Designing a nanobody against a macro domain-containing protein

How can a binder grip a surface where oily and charged side chains lie side by side? This site on a macro domain-containing protein mixes tryptophan, isoleucine and valine with acidic and basic residues, spread over a helical face and nearby loops. Hiding the nonpolar groups from water is favorable, but covering a charge without giving it a partner is costly.

Target sequence: MQFPTPPTGTIFVFGSNLAGRHGKGAALTAVRRHGAIPGQGEGLQGQSYGIPTKDERIATLSLDRIEWHVIRFVEFAIDNPQLRFFVTRIGCGLAGYDDDEIAPFFKDAPENCMLPAGWRS

Starting nanobody (VHH) sequence: EVQVVESGGGLVQPGGSLRLSCAASGFASSVVIRGMGWYRQAPGNQHERVAIIFLDGRTFYPDSVKGRFTISRDNAKNTGYLQMNSLKSEDTAVYYCAAIIKLVGLKRYWGQGTQVTVSS

Predicted complex (target, then binder):
Amino acid sequence: MQFPTPPTGTIFVFGSNLAGRHGKGAALTAVRRHGAIPGQGEGLQGQSYGIPTKDERIATLSLDRIEWHVIRFVEFAIDNPQLRFFVTRIGCGLAGYDDDEIAPFFKDAPENCMLPAGWRS
Amino acid sequence: EVQVVESGGGLVQPGGSLRLSCAASGFASSVVIRGMGWYRQAPGNQHERVAIIFLDGRTFYPDSVKGRFTISRDNAKNTGYLQMNSLKSEDTAVYYCAAIIKLVGLKRYWGQGTQVTVSS
Repeated sequence: MQFPTPPTGTIFVFGSNLAGRHGKGAALTAVRRHGAIPGQGEGLQGQSYGIPTKDERIATLSLDRIEWHVIRFVEFAIDNPQLRFFVTRIGCGLAGYDDDEIAPFFKDAPENCMLPAGWRS
Repeated sequence: EVQVVESGGGLVQPGGSLRLSCAASGFASSVVIRGMGWYRQAPGNQHERVAIIFLDGRTFYPDSVKGRFTISRDNAKNTGYLQMNSLKSEDTAVYYCAAIIKLVGLKRYWGQGTQVTVSS
């Protein structure tokens, strides 16, 4: 699985687990290329930001729990207009949700967030 | 200029109740508050999100307050409320309100905080 390369100076936003075990998918890319911190499940880490979609035992979080974490990301993005965020399809890979289930959580994301194709409309 | 002002804090015994208010002003009446939230910080601790309410009425709470705290808003008054029931000593903190408002850009505006102390 290969993820698009974000523009220079952009924060790579990936789906994580609460334990910070960044072993596959976008989380592994975040460790290898964007400075994600093993052991840190949520928030800004290096040039990346973790949005938990799985719990500390790598079980998929409910949509309500994921939305709570997405809200925290949106608040962070609002507070940091000088940063740009490249948002991957969190929750839609190994966590198994459809785009239509996750995309609505980003409806209030500010303009400094580069969302996956089709998620803003 | 946009102002956000909290009120309603005070001293209360364990098991008691308080209602906090958050009034936002300083913008045209056509401007809509996109979201309102309550946050708290106790000495030596990080900020904790306590409750969030969006324009569409959705609310979110962490497990630490779910079932005890209720956020609401009165859009006509640009005011939000936090009803806090069954208060515990660990609820002691400074409580802050924030409002998400789009004027030129989308921004989160903070109040100065109100102290809540739960003690015998």

Numbering runs sequentially along each chain and follows no antibody scheme. All structures and binding outcomes here are computed, and none comes from an experiment.

In the starting model, the binder's CDR2 loop lays Phe54 and Phe60 against the target helix, while its Asp56 and Arg58 form salt bridges with target Lys107 and Glu67, respectively. In CDR3, Ile100 and Leu106 meet target Ile78, and Arg108 pairs with target Glu75 and Asp79. From the framework, Tyr39 hydrogen-bonds to target Glu75, and Arg49 and Pro62 rest against target Trp68. Each candidate is built on, and compared with, the best design so far, called the reference.

1. What is the expected outcome of asparagine in place of the binder's Arg34? Prediction: Binding is likely impaired relative to the reference. This CDR1 arginine only grazes target Asp108, yet the candidate has no reliable pose without it. Opposite charges attract even without close contact, so a neutral amide may give up a useful pull. Arg34 stays.

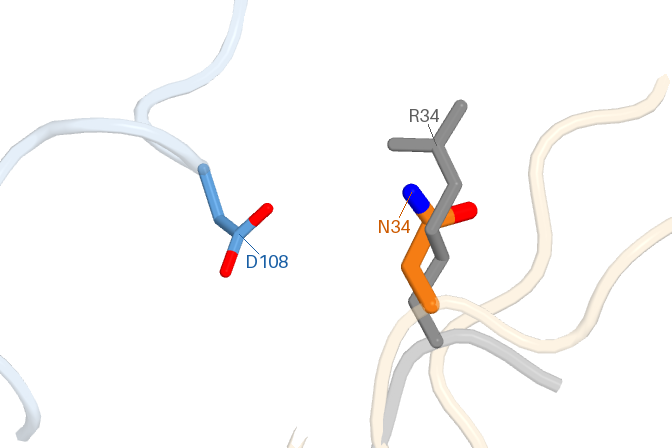
Asparagine in place of binder Arg34 near target Asp108, with the old side chain gray, the new one orange and the target residue blue. These views use one predicted model apiece and draw its polar contacts as dashes; a bond that most other predictions lack is treated as absent in the text.

2. Are histidine in place of the binder's Arg34 and isoleucine in place of its Leu106 tolerated? Prediction: No, much of the modelled affinity is lost. Arg34 lies near target Asp108, and Leu106 in CDR3 nestles against target Ile78 and Pro110. Histidine is mostly neutral and isoleucine branches closer to the backbone, so either could hurt. The candidate cannot be placed with confidence, and neither substitution is kept.

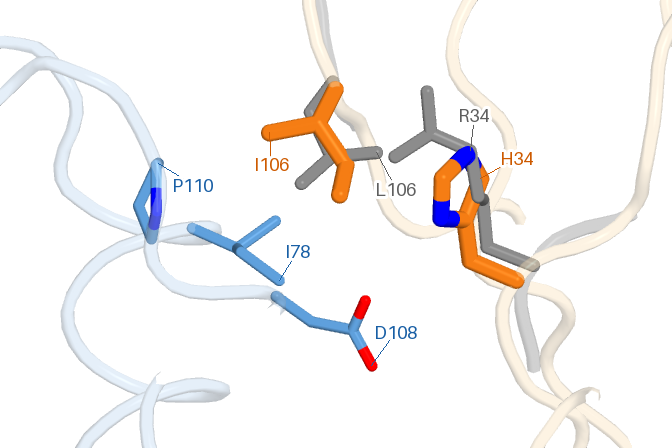
Histidine in place of binder Arg34 and isoleucine in place of Leu106, with target Ile78, Asp108 and Pro110.

3. How does tryptophan in place of Phe60 affect this binder? Prediction: It probably underperforms the reference by a wide margin. The CDR2 phenylalanine fits against target Glu67, Trp68 and Ile71, whereas the candidate finds no dependable binding arrangement. The larger indole ring may be too bulky for this spot, and it is dropped.

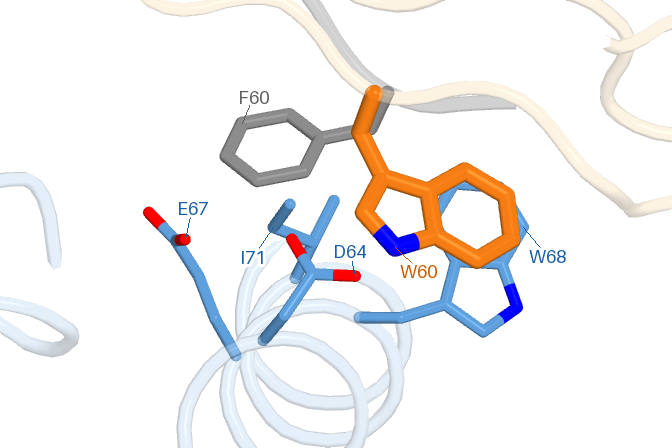
Tryptophan in place of binder Phe60, with target Asp64, Glu67, Trp68 and Ile71.

4. Does tyrosine in place of Arg58 disrupt the binder's association with the target? Prediction: Yes, modelled association is severely disrupted. Arg58 in CDR2 forms a salt bridge with target Glu67, although it also sits near the like charge of target Lys107. Tyrosine removes both attraction and repulsion, and the pose becomes uncertain. The bridge appears to be worth more than the repulsion costs, and Arg58 remains.

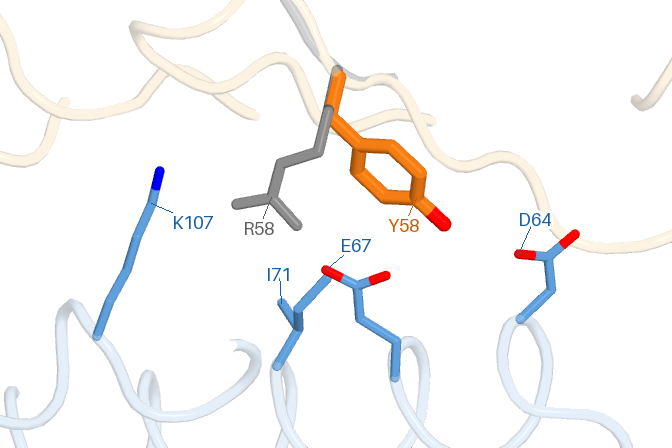
Tyrosine in place of binder Arg58, overlaid on the earlier design's pose, with target Asp64, Glu67, Ile71 and Lys107.

5. What do aspartate in place of Arg58 and methionine in place of Phe60 do to the binder's affinity? Prediction: They are expected to lower it sharply. Aspartate puts a negative charge where arginine pairs with target Glu67, and methionine trades the ring beside target Trp68 and Ile71 for a flexible chain. Repulsion is a plausible cause, but no trustworthy pose emerges and the effects cannot be separated. Both are discarded.

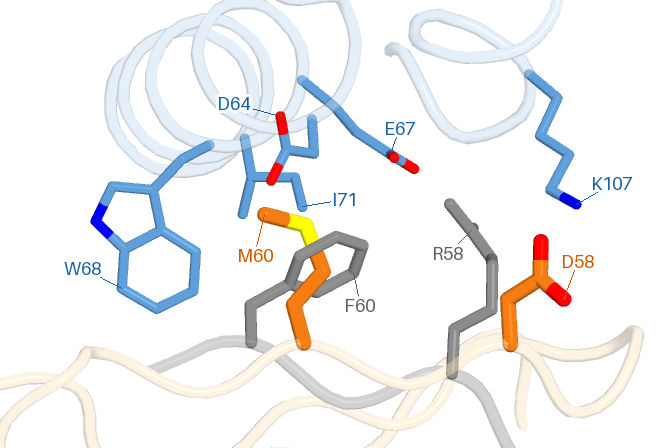
Aspartate in place of binder Arg58 and methionine in place of Phe60, with target Glu67, Trp68, Ile71 and Lys107.

6. Where does the candidate with leucine in place of the binder's Phe60 land relative to the reference? Prediction: Above it. Leucine keeps the contacts with target Glu67 and Trp68 but no longer reaches Ile71, and binder Arg49 loses its hydrogen bond to the target's Trp68 backbone. These losses do not explain a gain, though a smaller nonpolar side chain may sit more comfortably here. This candidate becomes the reference.

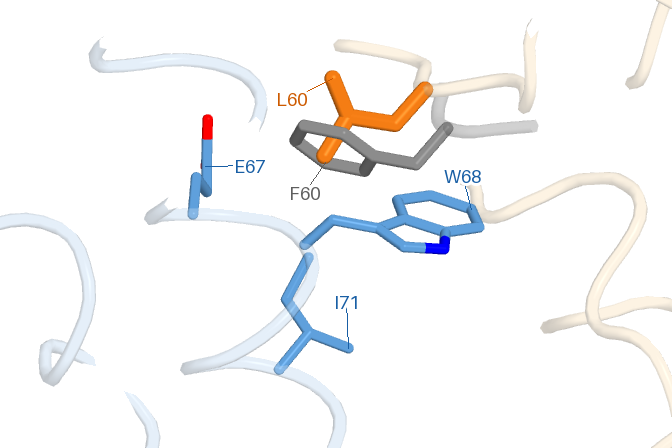
Leucine in place of binder Phe60, with target Glu67, Trp68 and Ile71.

7. What is the expected outcome of tryptophan in place of the binder's Leu60 and alanine in place of its Arg108? Prediction: Binding is likely to be greatly impaired. Leu60 lies against target Glu67 and Trp68, and Arg108 makes salt bridges with target Glu75 and Asp79 that alanine cannot form. The candidate has no convincing pose. Since tryptophan alone fares badly in candidate 3, alanine's share is unknown. The reference stands.

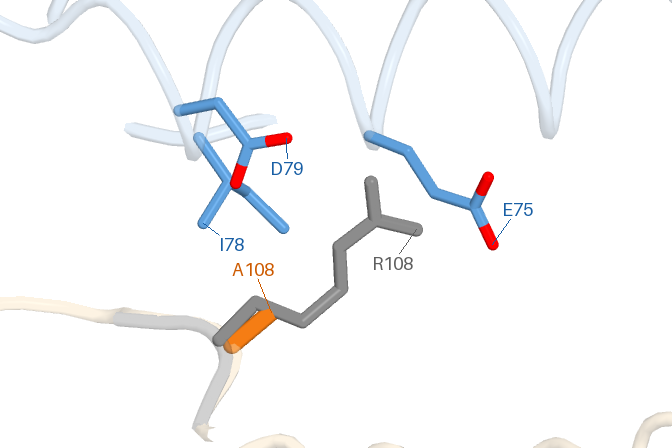
Alanine in place of binder Arg108, overlaid on the earlier design's pose, with target Glu75, Ile78 and Asp79.

8. Are isoleucine in place of the binder's Val31 and arginine in place of its Gly105 tolerated? Prediction: Yes, and computed affinity even improves. Position 31 in CDR1 makes no lasting target contact with either side chain. In CDR3, Arg105 reaches target Pro81, where glycine has no stable contact. Binder Arg58 also sits closer to the like charge of target Lys107. This candidate alone cannot assign the credit, and both substitutions enter the reference.

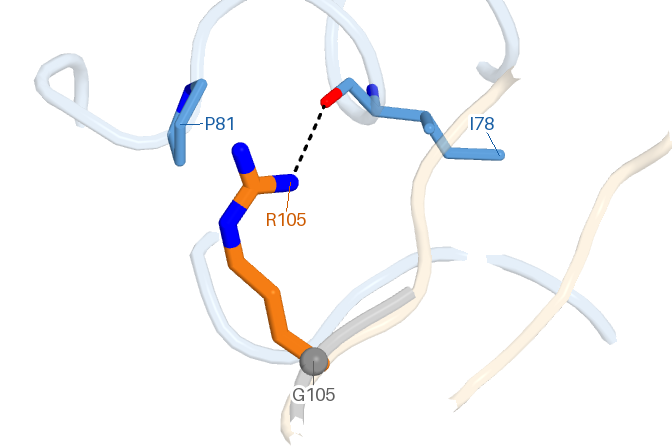
Arginine in place of binder Gly105, with target Ile78 and Pro81.

9. How do tyrosine in place of Asp56 and valine in place of Arg58 affect this binder? Prediction: It probably falls far short of the reference. In this reference Asp56 only brushes target Lys107, and tyrosine does the same. Valine hardly reaches target Glu67, so the salt bridge disappears. That loss would fit candidate 4, though the tyrosine at position 56 may contribute. Neither CDR2 substitution is retained.

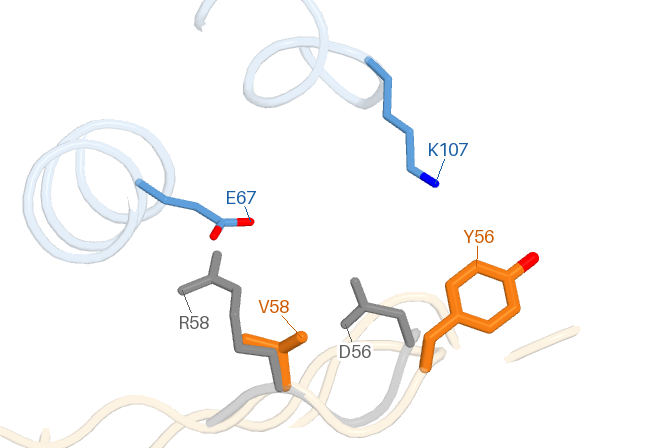
Tyrosine in place of binder Asp56 and valine in place of Arg58, with target Glu67 and Lys107 and the old binder overlaid on the new pose.

10. Does valine in place of Ile31 disrupt the binder's association with the target? Prediction: No, modelled association is essentially unaffected. Neither residue holds a target contact. Elsewhere, binder Arg49 regains its hydrogen bond to the target's Trp68 backbone, and binder Arg58 eases away from target Lys107. This reversal suggests that the gain in candidate 8 comes from position 105. The reference keeps Ile31.

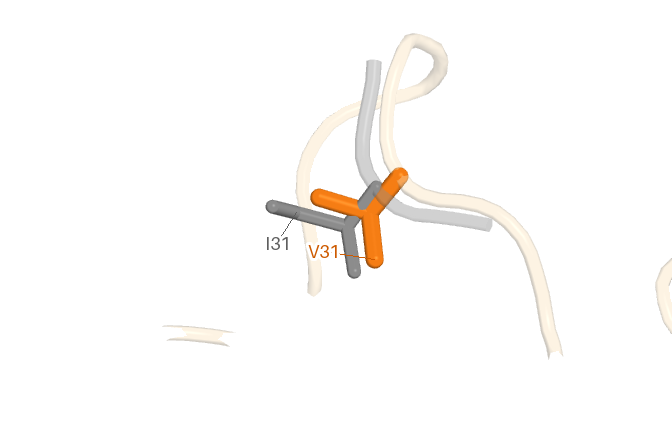
Valine in place of binder Ile31, with no target residue near enough to be drawn.

11. What do isoleucine in place of Asp56 and lysine in place of Arg108 do to the binder's affinity? Prediction: They are expected to lower it greatly. Lysine keeps the salt bridges with target Glu75 and Asp79 but lacks arginine's close fit against Glu75, while position 56 loses its faint contact with target Lys107. Binder Ile52 also leaves target Trp68. A new bridge from binder Arg34 to target Asp108 does not compensate, nor does binder Arg58 moving away from Lys107. Charge alone may be insufficient at position 108, but Ile56 could equally be responsible. Both are set aside.

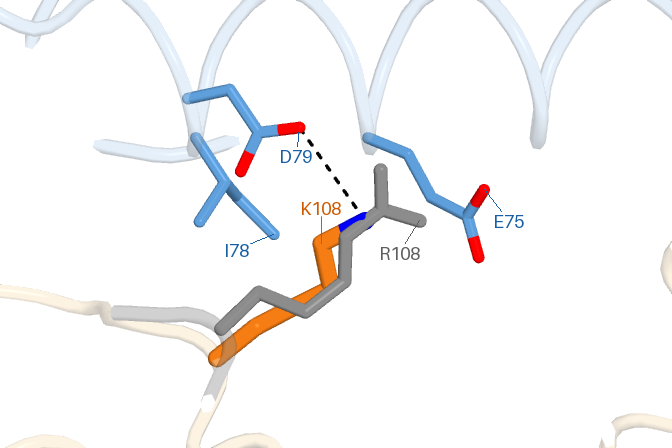
Lysine in place of binder Arg108, with target Glu75, Ile78 and Asp79.

12. Where does the candidate with tyrosine in place of the binder's Arg108 land relative to the reference? Prediction: Far below it. A neutral phenol cannot reproduce the salt bridges with target Glu75 and Asp79, and the binder's placement becomes unreliable. With no other substitution involved, this is the clearest sign that these acids favor arginine, which stays.

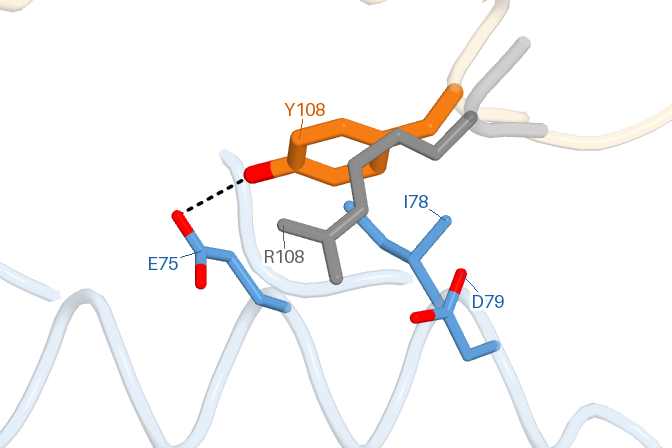
Tyrosine in place of binder Arg108, with target Glu75, Ile78 and Asp79.

13. What is the expected outcome of phenylalanine in place of the binder's Gly35? Prediction: Binding is likely to be greatly improved. This CDR1 glycine has no persistent target contact, whereas the ring settles against target Ile71, Val74, Glu75 and Asp108. Around it, binder Arg34 gains a salt bridge with target Asp108, and binder Ile52 meets target Ile71. Binder Arg49 gives up a bridge with target Glu75 and recovers its hydrogen bond to the Trp68 backbone. The ring probably fills a vacant space and shields nonpolar surface from water. Phe35 joins the reference.

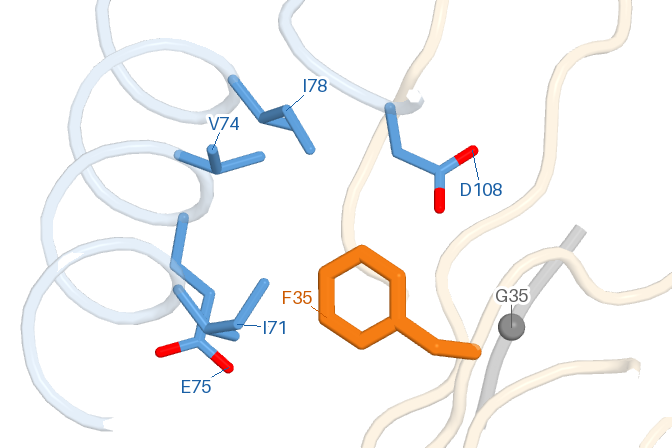
Phenylalanine in place of binder Gly35, with target Ile71, Val74, Glu75, Ile78 and Asp108.

14. Is tryptophan in place of the binder's Arg34 tolerated? Prediction: No, computed affinity falls. Tryptophan leans on target Asp108 but cannot form arginine's salt bridge. Binder Phe35, Phe54 and Leu106 lose touch with target Asp108, Glu67 and Pro110, respectively, although binder Arg49 regains its bridge to target Glu75. As in candidate 1, a positive charge seems useful here, and Arg34 is retained.

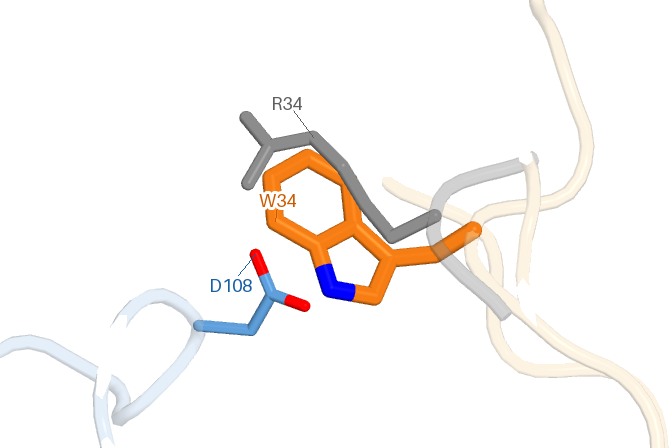
Tryptophan in place of binder Arg34, beside target Asp108.

15. How does isoleucine in place of Arg105 affect this binder? Prediction: It probably matches the reference. The contact with target Pro81 disappears, and isoleucine forms no stable replacement. Neither that contact nor the positive charge therefore seems necessary in this design. The reference is unchanged.

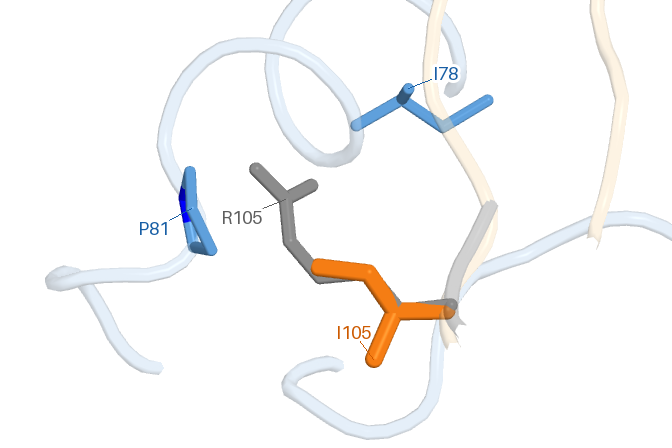
Isoleucine in place of binder Arg105, with target Ile78 and Pro81.

16. Does lysine in place of Arg105 disrupt the binder's association with the target? Prediction: No, modelled association is about the same. Lysine preserves the charge but also lets go of target Pro81. Since arginine, isoleucine and lysine serve alike, the earlier gain may come from replacing a flexible glycine and steadying CDR3. Arg105 remains.

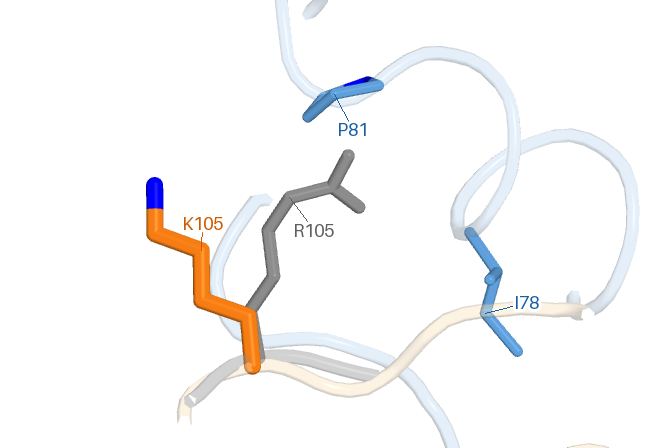
Lysine in place of binder Arg105, with target Ile78 and Pro81.

17. What does glycine in place of Val104 do to the binder's affinity? Prediction: Nothing meaningful, as expected affinity holds steady. Neither residue at this CDR3 position engages the target consistently. Binder Arg105 gains a hydrogen bond to the backbone of target Ile78 without evident net benefit. The valine side chain seems dispensable, but the reference keeps it.

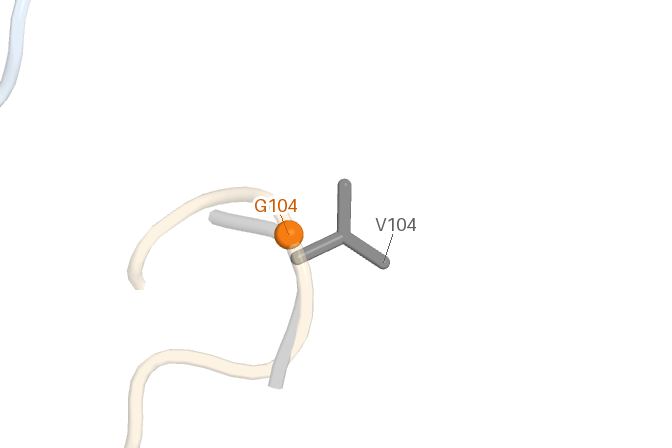
Glycine in place of binder Val104, with no target residue close enough to show.

18. Where does the candidate with valine in place of the binder's Phe35 and isoleucine in place of its Leu60 land relative to the reference? Prediction: Below it. Isoleucine preserves leucine's contacts with target Glu67 and Trp68. Valine only skims target Asp108 and loses the ring's contacts with Ile71, Val74 and Glu75. That makes position 35 the likelier cause, although the pair does not isolate it. Neither is adopted.

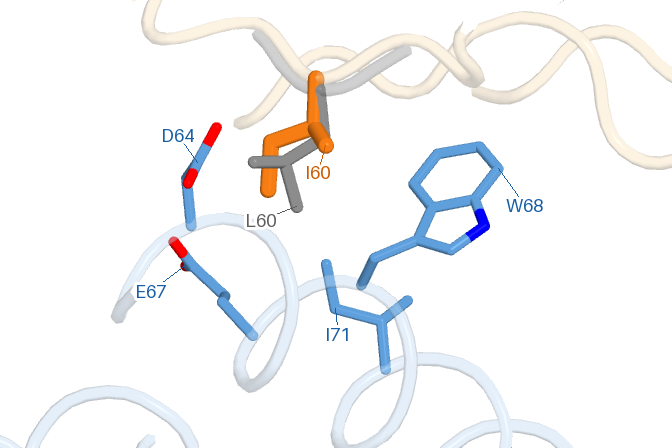
Isoleucine in place of binder Leu60, with target Asp64, Glu67, Trp68 and Ile71.

The best design overall is candidate 13, which has a confidently modelled interface and is predicted to bind far better than the starting nanobody. It carries isoleucine in place of Val31, phenylalanine in place of Gly35, leucine in place of Phe60 and arginine in place of Gly105.

Final sequence: EVQVVESGGGLVQPGGSLRLSCAASGFASSIVIRFMGWYRQAPGNQHERVAIIFLDGRTLYPDSVKGRFTISRDNAKNTGYLQMNSLKSEDTAVYYCAAIIKLVRLKRYWGQGTQVTVSS

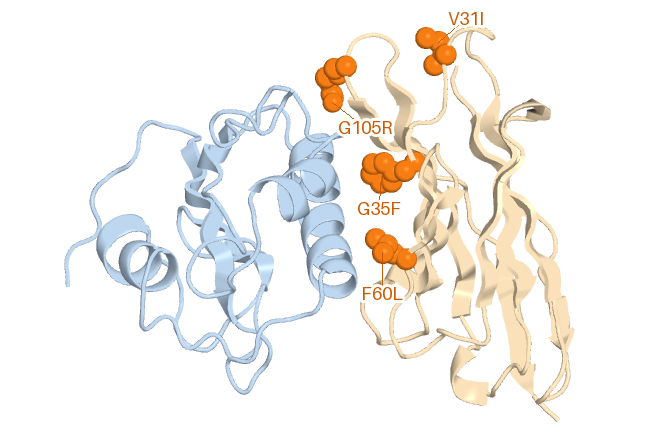
The whole final complex, with the target pale blue, the binder pale orange and the side chains that differ from the start as orange spheres.

What does this target want from a binder? The predictions favor nonpolar side chains sized to fit along its helix. A large ring, phenylalanine, suits binder position 35 against target Ile71 and Val74. At binder position 60, beside target Trp68, leucine is favored over phenylalanine, and tryptophan fares much worse. Binder Ile52, Phe54, Pro62, Ile100 and Leu106 complete this surface and Tyr39 and Arg49 add hydrogen bonds, though none of these is tested alone.

Around that core, the predictions favor arginines facing the target's acids: binder Arg34 with Asp108, Arg58 with Glu67, and Arg108 with Glu75 and Asp79. Binder positions 31 and 104 tolerate the alternatives tried, and position 105 accepts several side chains, with glycine apparently less suitable. The predictions argue against removing or reversing the paired charges, overfilling position 60, or leaving the space at position 35 empty.